Researcher: Any site on a protein's surface poses the same chemical problem: a binder has to displace water, fit against the nonpolar groups and find partners for the polar ones it buries. Here the target is an elongation factor EFG domain-containing protein from a Candidatus Acetothermia bacterium, and the design is a 63-residue minibinder.

The target sequence: MGFREACRQAGMQLLEPLMSVEVTAPEEYTGPITGSLCGKRGRIQGMDARGGSTVLQAFVPLAEMFGYASELRSLTSGRGAFTMHFEHYQAVPFALAEEIVARLREKP

The starting binder: SNVALVFLFEKPNGEVPLGISADGKDFRIAYFPRKPDGTMDETLRRTTDLEEALRILRELLAQ

Here is the predicted structure of the unmutated complex.
């Protein structure tokens, strides 16, 4: 009986931290920022325009946020900034959970 | 595993999230300090040595 099946039988599931992320940048960068966040399994929650800038709010898994400060600087030529805080744990997508279980069974 | 643990390191007036990610031997430790303007920066450390990853984590938590 594999680890995945044991977790299913016990009613367990893998969870990952979901972060509430807010990004502010000049509005011409809205497209690149939105595309990047969506590619990180992000869910855009809203956008507001403020005097030539856009404020985007999204929920993004923490696992996708490693290296984000450098990426945002590159996407926005240094003009973007972000904040984030922990929102809640959510279930890992089934396909990703299967990949994690498969990797736990591999030997070097 | 790409599932990260988040240590919420609360200080007066804010949180400074700290996470560790492990994918085989690829350890990533990220610390997101707040800048004076309230936005975040990132210190990202990477190593393939577990003992080094634990030392980095202890160092960042001691700040």
């Amino acid at each position: 009986m594999g680890f995945r099946e044991a977790c299913r039988q016990a009613g367990m599931q893998l969870l990952e931290p979901l972060m509430s992320v807010e990004v502010t940048a000049p509005e011409e960068y809205t497209g690149p920022i939105t595309g990047s966040l969506c590619g990180k399994r992000g869910r855009i929650q809203g956008m507001d325009a403020r005097g030539g800038s856009t404020v985007l709010q999204a929920f993004v898994p923490l696992a996708e946020m490693f290296g984000y400060a450098s990426e945002l600087r590159s996407l926005t030529s240094g003009r973007g900034a972000f904040t984030m805080h922990f929102e809640h744990y959510q279930a890992v997508p089934f396909a990703l959970a299967e990949e994690i279980v498969a990797r736990l069974r591999e030997k070097p | 595993s790409n599932v990260a643990l988040v240590f919420l390191f609360e200080k007066p007036n804010g949180e400074v999230p700290l996470g560790i990610s492990a994918d085989g031997k690829d350890f990533r430790i990220a610390y997101f300090p707040r800048k004076p303007d309230g936005t975040m920066d990132e210190t990202l450390r990477r190593t393939t040595d577990l003992e080094e990853a634990l030392r980095i984590l202890r160092e960042l938590l001691a700040q």

Modeller: Every structure and outcome here is a computed prediction, with no laboratory measurement behind it. The starting design, our current lead, has no reliably modelled position on the target.

Researcher: The first mutant is L8A+E42L, in the binder's first strand and a loop, with no known contacts for either residue. Does it make a weaker binder?

Modeller: Yes, it is predicted to be weaker. It also lacks a dependable pose, so no contacts explain the loss, and neither edit can be singled out.

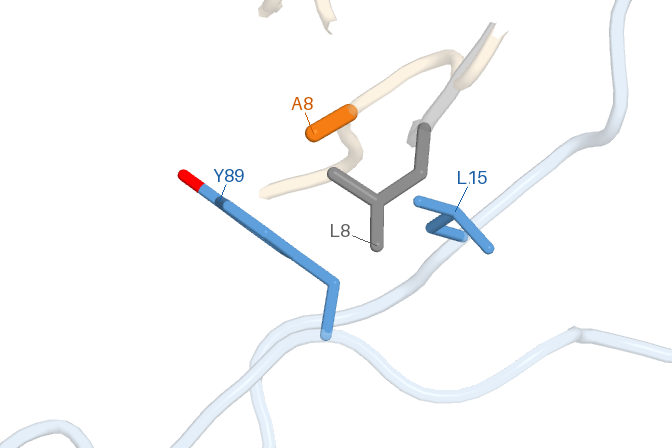
L8A with the old binder overlaid on the new pose, near target Leu15 and Tyr89; the old side chain is gray, the new one orange and target residues blue. Each close-up shows one of several predicted models, with close polar atoms joined by dashes; the text goes by what most predictions agree on, which may be fewer bonds.

Researcher: Binder Phe32, in the third strand, has no assignable partners either. What's F32Q likely to do to binding?

Modeller: Likely diminish it. The placement stays uncertain, though swapping an aromatic ring for a polar amide may remove useful nonpolar surface.

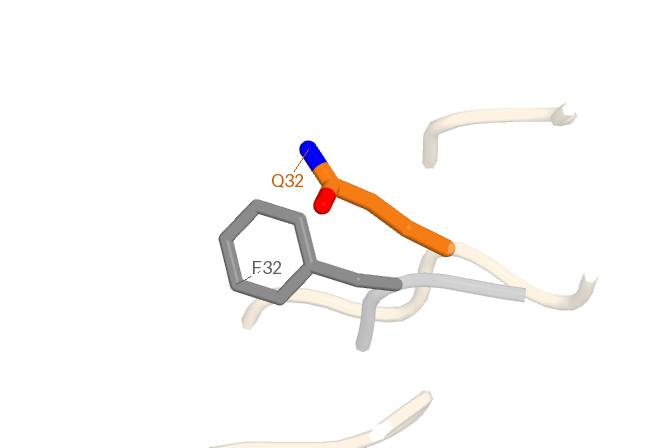
F32Q with the old binder overlaid on the new pose, and no target residue near enough to draw.

Researcher: Would F32K, putting a charge at that position, outcompete the current lead?

Modeller: No, it is predicted to lose, again without a trustworthy pose. Both polar replacements fare worse, which tentatively suggests that the ring matters.

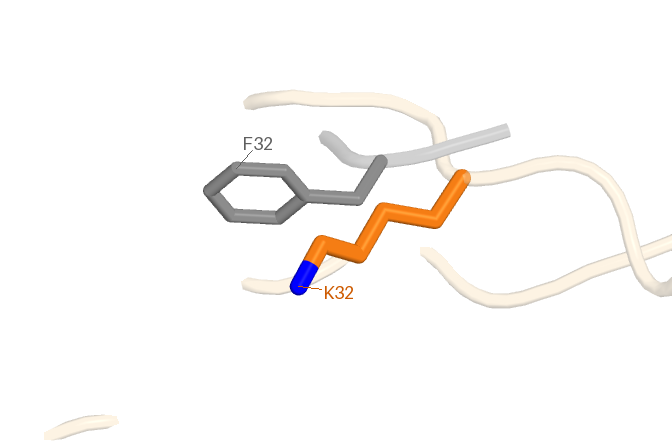
F32K with the old binder overlaid on the new pose, and no target residue within drawing range.

Researcher: Binder Pro17 is in the second strand, its contacts likewise unknown. Does P17A leave binding intact?

Modeller: Yes, and the predicted improvement is large. The binder now takes a definite position, with Ala17 against target Leu62 and Phe66. Proline lacks a backbone NH and distorts strands, so alanine may regularize the sheet while offering a methyl group to that hydrophobic patch. This mutant becomes the current lead.

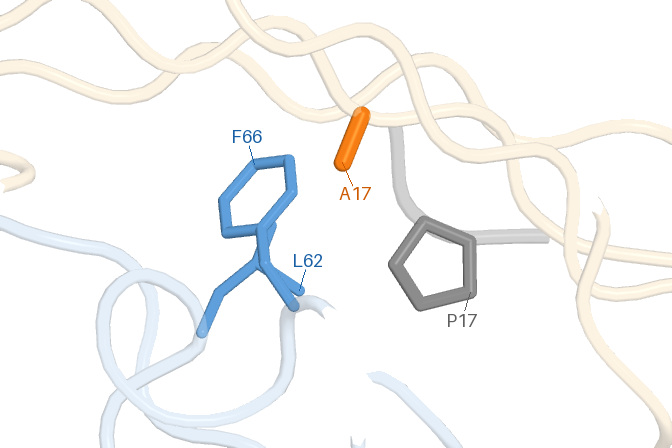
P17A beside target Leu62 and Phe66, with the old binder overlaid on the new pose.

Researcher: In the binder's first strand, Ala4 rests on target Ile100, while its loop residue Asp23 has no consistent partner. Does A4I+D23Y weaken binding?

Modeller: Yes, severely in the prediction, and the defined pose is lost. Isoleucine might crowd the target's helix, or tyrosine might upset the binder's loop, but the pair can't be separated.

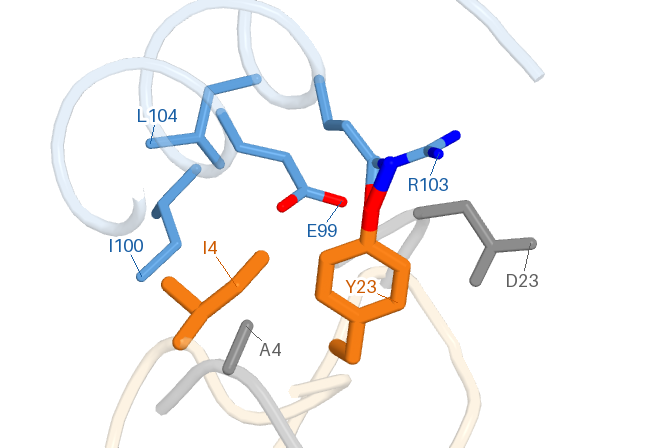
A4I+D23Y with target Glu99, Ile100, Arg103 and Leu104.

Researcher: Binder Val6, in the first strand, touches target Pro17, Leu62, Ala63 and Phe66. Glu51, in the binder's helix, has no lasting target contact. Does V6A+E51A make a weaker binder?

Modeller: No, a stronger one is predicted, and it becomes the current lead. Ala6 keeps all those partners except Pro17, and Ala51 stays off the interface. Binder Leu5 gains target Ile100, while binder Ala22 leaves target Arg103. A smaller residue 6 may let the sheet seat better, but alanine also suits helices, so either edit could be responsible.

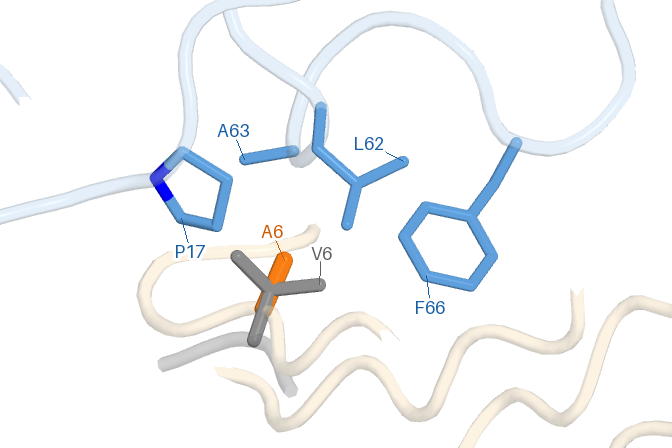
V6A with target Pro17, Leu62, Ala63 and Phe66.

Researcher: Arg28, in the binder's third strand, lies against target Phe66. What's R28K likely to do?

Modeller: Likely diminish binding greatly. Lys28 finds no stable partner, the binder shifts, and its Gly38 loses a backbone hydrogen bond to target Thr83. Positive charge alone seems insufficient; arginine's reach and flat guanidinium group may suit the aromatic ring better.

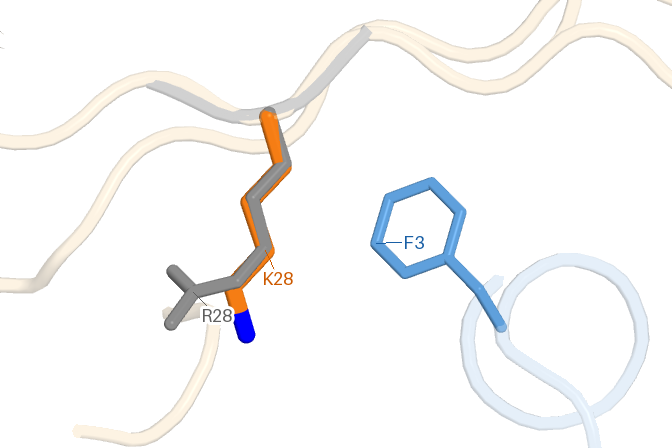
R28K with target Phe3, the old binder overlaid on the new pose.

Researcher: Would R28A, cutting that same arginine back to a methyl group, outcompete the current lead?

Modeller: No, it is expected to lose by a wide margin, and it has no reliable pose. Together with lysine, this suggests that arginine's contact with target Phe66 helps hold the binder in place.

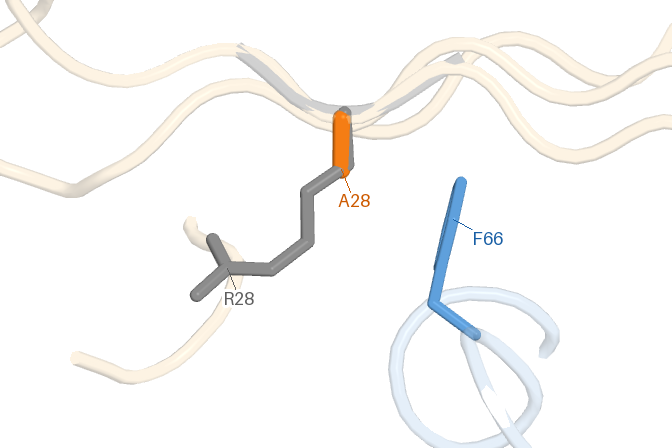
R28A overlaid on the earlier design's pose, beside target Phe66.

Researcher: Binder Ala22, in a loop, touches target Glu99. Does A22R leave binding intact?

Modeller: Yes, essentially untouched in the model. Arg22 forms a salt bridge with Glu99, but an exposed ion pair may barely repay the cost of shedding water and restraining a long side chain. We keep alanine.

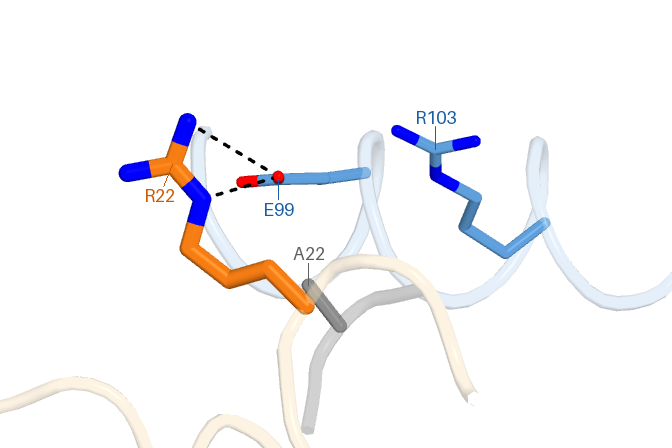
A22R with target Glu99 and Arg103.

Researcher: Binder Ala17 sits against target Leu62 and Phe66. Does A17G weaken binding?

Modeller: Yes, the predicted loss is large, and the placement becomes uncertain. Glycine removes the methyl group and loosens the backbone, so simply being rid of proline doesn't seem to be enough.

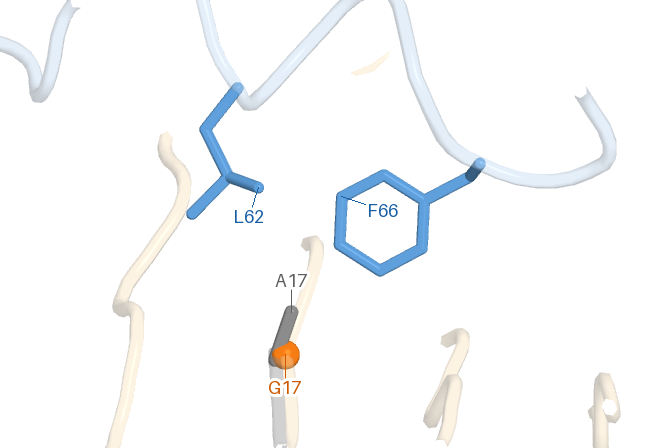
A17G overlaid on the earlier design's pose, beside target Leu62 and Phe66.

Researcher: Glu15, in the binder's second strand, only grazes target Met84 and His85. Does E15L make a weaker binder?

Modeller: No, a stronger one, by prediction. Leu15 settles against Met84, although binder Leu5 loses its contact with target Ile100. A nonpolar side chain probably suits methionine better than a carboxylate, which is costly to pull from water. This is now the current lead.

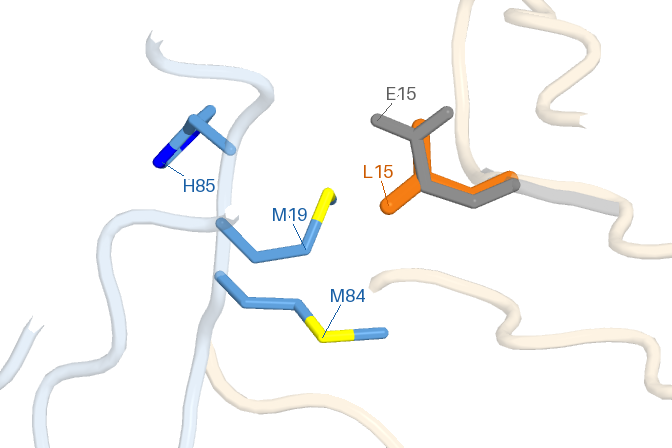
E15L with target Met19, Met84 and His85.

Researcher: The binder's loop residue Glu42 hydrogen-bonds to the backbone of target Gly67, Tyr68 and Ala69, and also lies against Gly67. What's E42S likely to do to binding?

Modeller: Likely diminish it. Ser42 keeps only the bond to Ala69. These target residues lead into a helix, where free backbone NH groups typically welcome a carboxylate, and a short hydroxyl side chain probably can't serve them all.

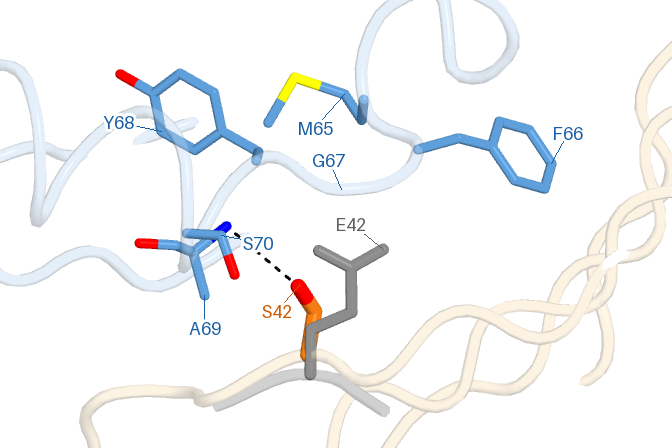
E42S with the target stretch from Met65 to Ser70.

Researcher: Binder Ala6 touches target Leu62, Ala63 and Phe66. Would A6M outcompete the current lead?

Modeller: No, it would plausibly lose. Met6 keeps those partners and also reaches target Pro17, as valine did. Added contact need not mean a better fit, and the bulk may hold the sheet away from the surface.

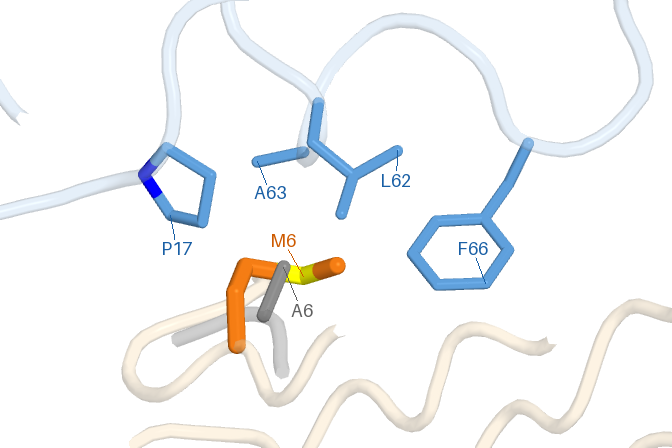
A6M with target Pro17, Leu62, Ala63 and Phe66.

Researcher: Back at binder Glu42, with its bonds to the target backbone, does E42M leave binding intact?

Modeller: No, the model has it badly impaired. Met42 touches target Gly67 and Ala69, but the hydrogen bonds are gone. Methionine has roughly the reach, yet fares worse than serine, which suggests that this spot needs a good hydrogen-bond acceptor.

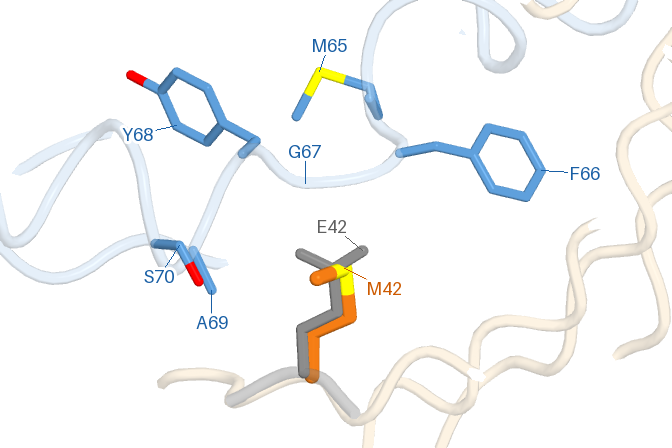
E42M with target residues Met65 through Ser70.

Researcher: Does A17W, placing an indole where the binder's methyl meets target Leu62 and Phe66, weaken binding?

Modeller: Yes, a steep drop is predicted, with no dependable pose. Tryptophan is probably too big for the space. Alanine thus beats proline, glycine and tryptophan, pointing to a small side chain on a regular strand.

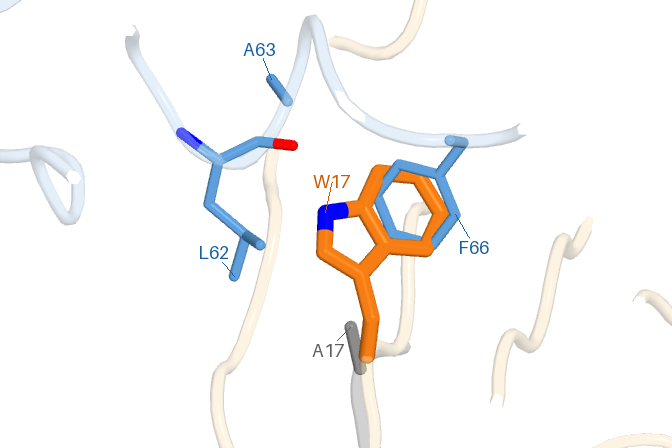
A17W overlaid on the earlier design's pose, with target Leu62, Ala63 and Phe66.

Researcher: In the current lead, binder Phe32 lies against target Phe82 and Met84. Does F32H make a weaker binder?

Modeller: Yes, weaker in the prediction. His32 keeps Met84 but loses Phe82, while binder Arg34 picks up target His85. The smaller, more polar ring presumably covers this hydrophobic patch less well, in keeping with the earlier losses for glutamine and lysine.

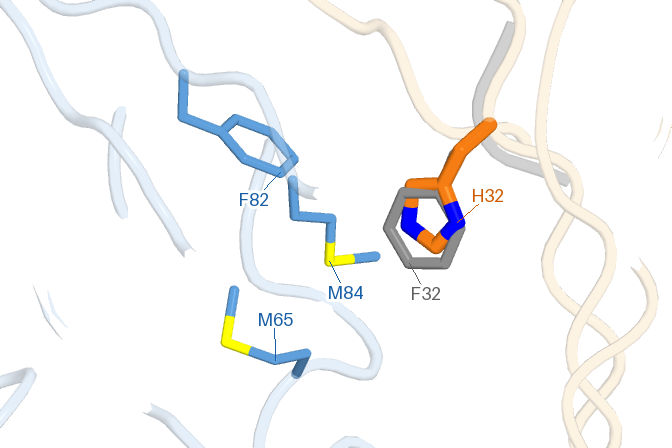
F32H with target Met65, Phe82 and Met84.

Researcher: Arg34, in a binder loop, hydrogen-bonds to the backbone of target Met84. What's R34V likely to do to binding?

Modeller: Likely nothing. Val34 makes no regular contact, and the backbone bond from binder Gly38 to target Thr83 disappears too. The contacts don't explain this tolerance, though water may readily replace such bonds. The current lead keeps arginine.

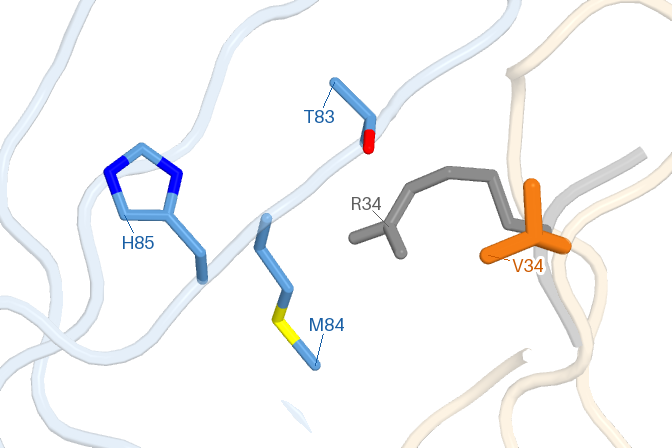
R34V with target Thr83, Met84 and His85.

Researcher: Binder Leu8 nestles against target Met19, Leu62 and Phe86, while Leu44, in the binder's fourth strand, just brushes target Phe66 and Gly67. Would L8S+L44R outcompete the current lead?

Modeller: No, it is predicted to lose. Ser8 only skims target Pro17, Leu62 and Phe86, and Arg44 rests on target Gly67. Binder Glu10 gains a hydrogen bond to the target's Phe86 backbone, and binder Leu15 reaches target Met19. Lost hydrophobic packing at position 8 is a plausible cause, but neither edit is tested alone.

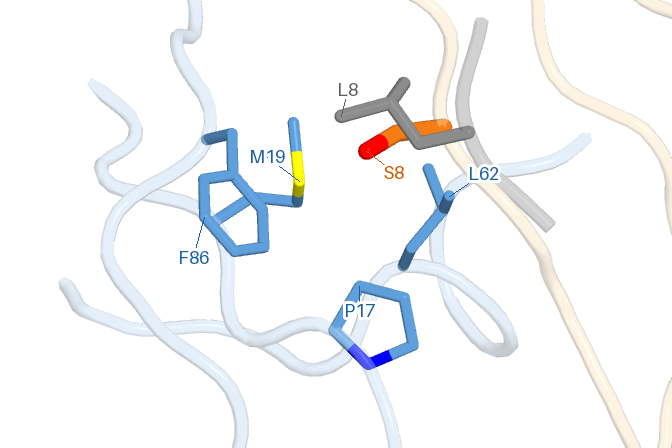
L8S with target Pro17, Met19, Leu62 and Phe86.

Researcher: Which design comes out best overall?

Modeller: The one carrying P17A+V6A+E51A+E15L. It has a confidently modelled interface and is predicted to bind far better than the start.

Its sequence: SNVALAFLFEKPNGLVALGISADGKDFRIAYFPRKPDGTMDETLRRTTDLAEALRILRELLAQ

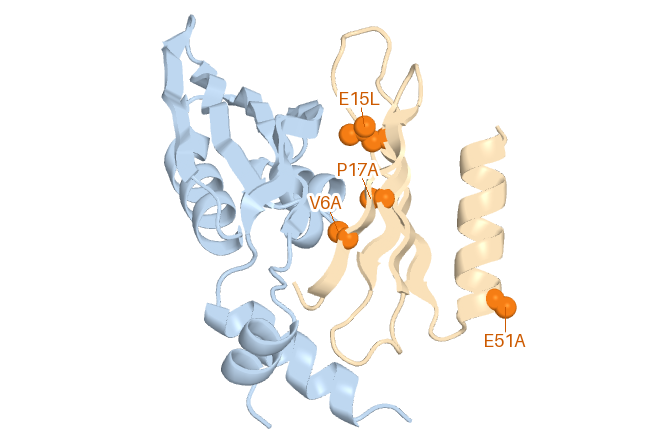
The whole final complex, with the target pale blue, the binder pale orange and side chains that differ from the start as orange spheres.

Researcher: So what does this target want from a binder?

Modeller: The predictions favor a sheet that fits closely over target Leu62, Ala63 and Phe66, with alanine at binder position 17, probably alanine at 6, and Arg28 against Phe66. Beside these, they favor larger hydrophobic side chains: Phe32 on target Phe82 and Met84, Leu15 on Met84 and, less certainly, Leu8 on target Met19, Leu62 and Phe86.

The clearest polar preference is for binder Glu42, accepting hydrogen bonds from the backbone of target Gly67 to Ala69. The model also pairs binder Met40's backbone with target Phe82 and binder Asp41 with target Arg73, though no edit tests either.

The predictions argue against bulk at binder positions 6 and 17, proline or glycine at 17, polar replacements at 32, and giving up Arg28 or Glu42. Adding a salt bridge at 22 or removing a hydrogen bond at 34 makes little computed difference.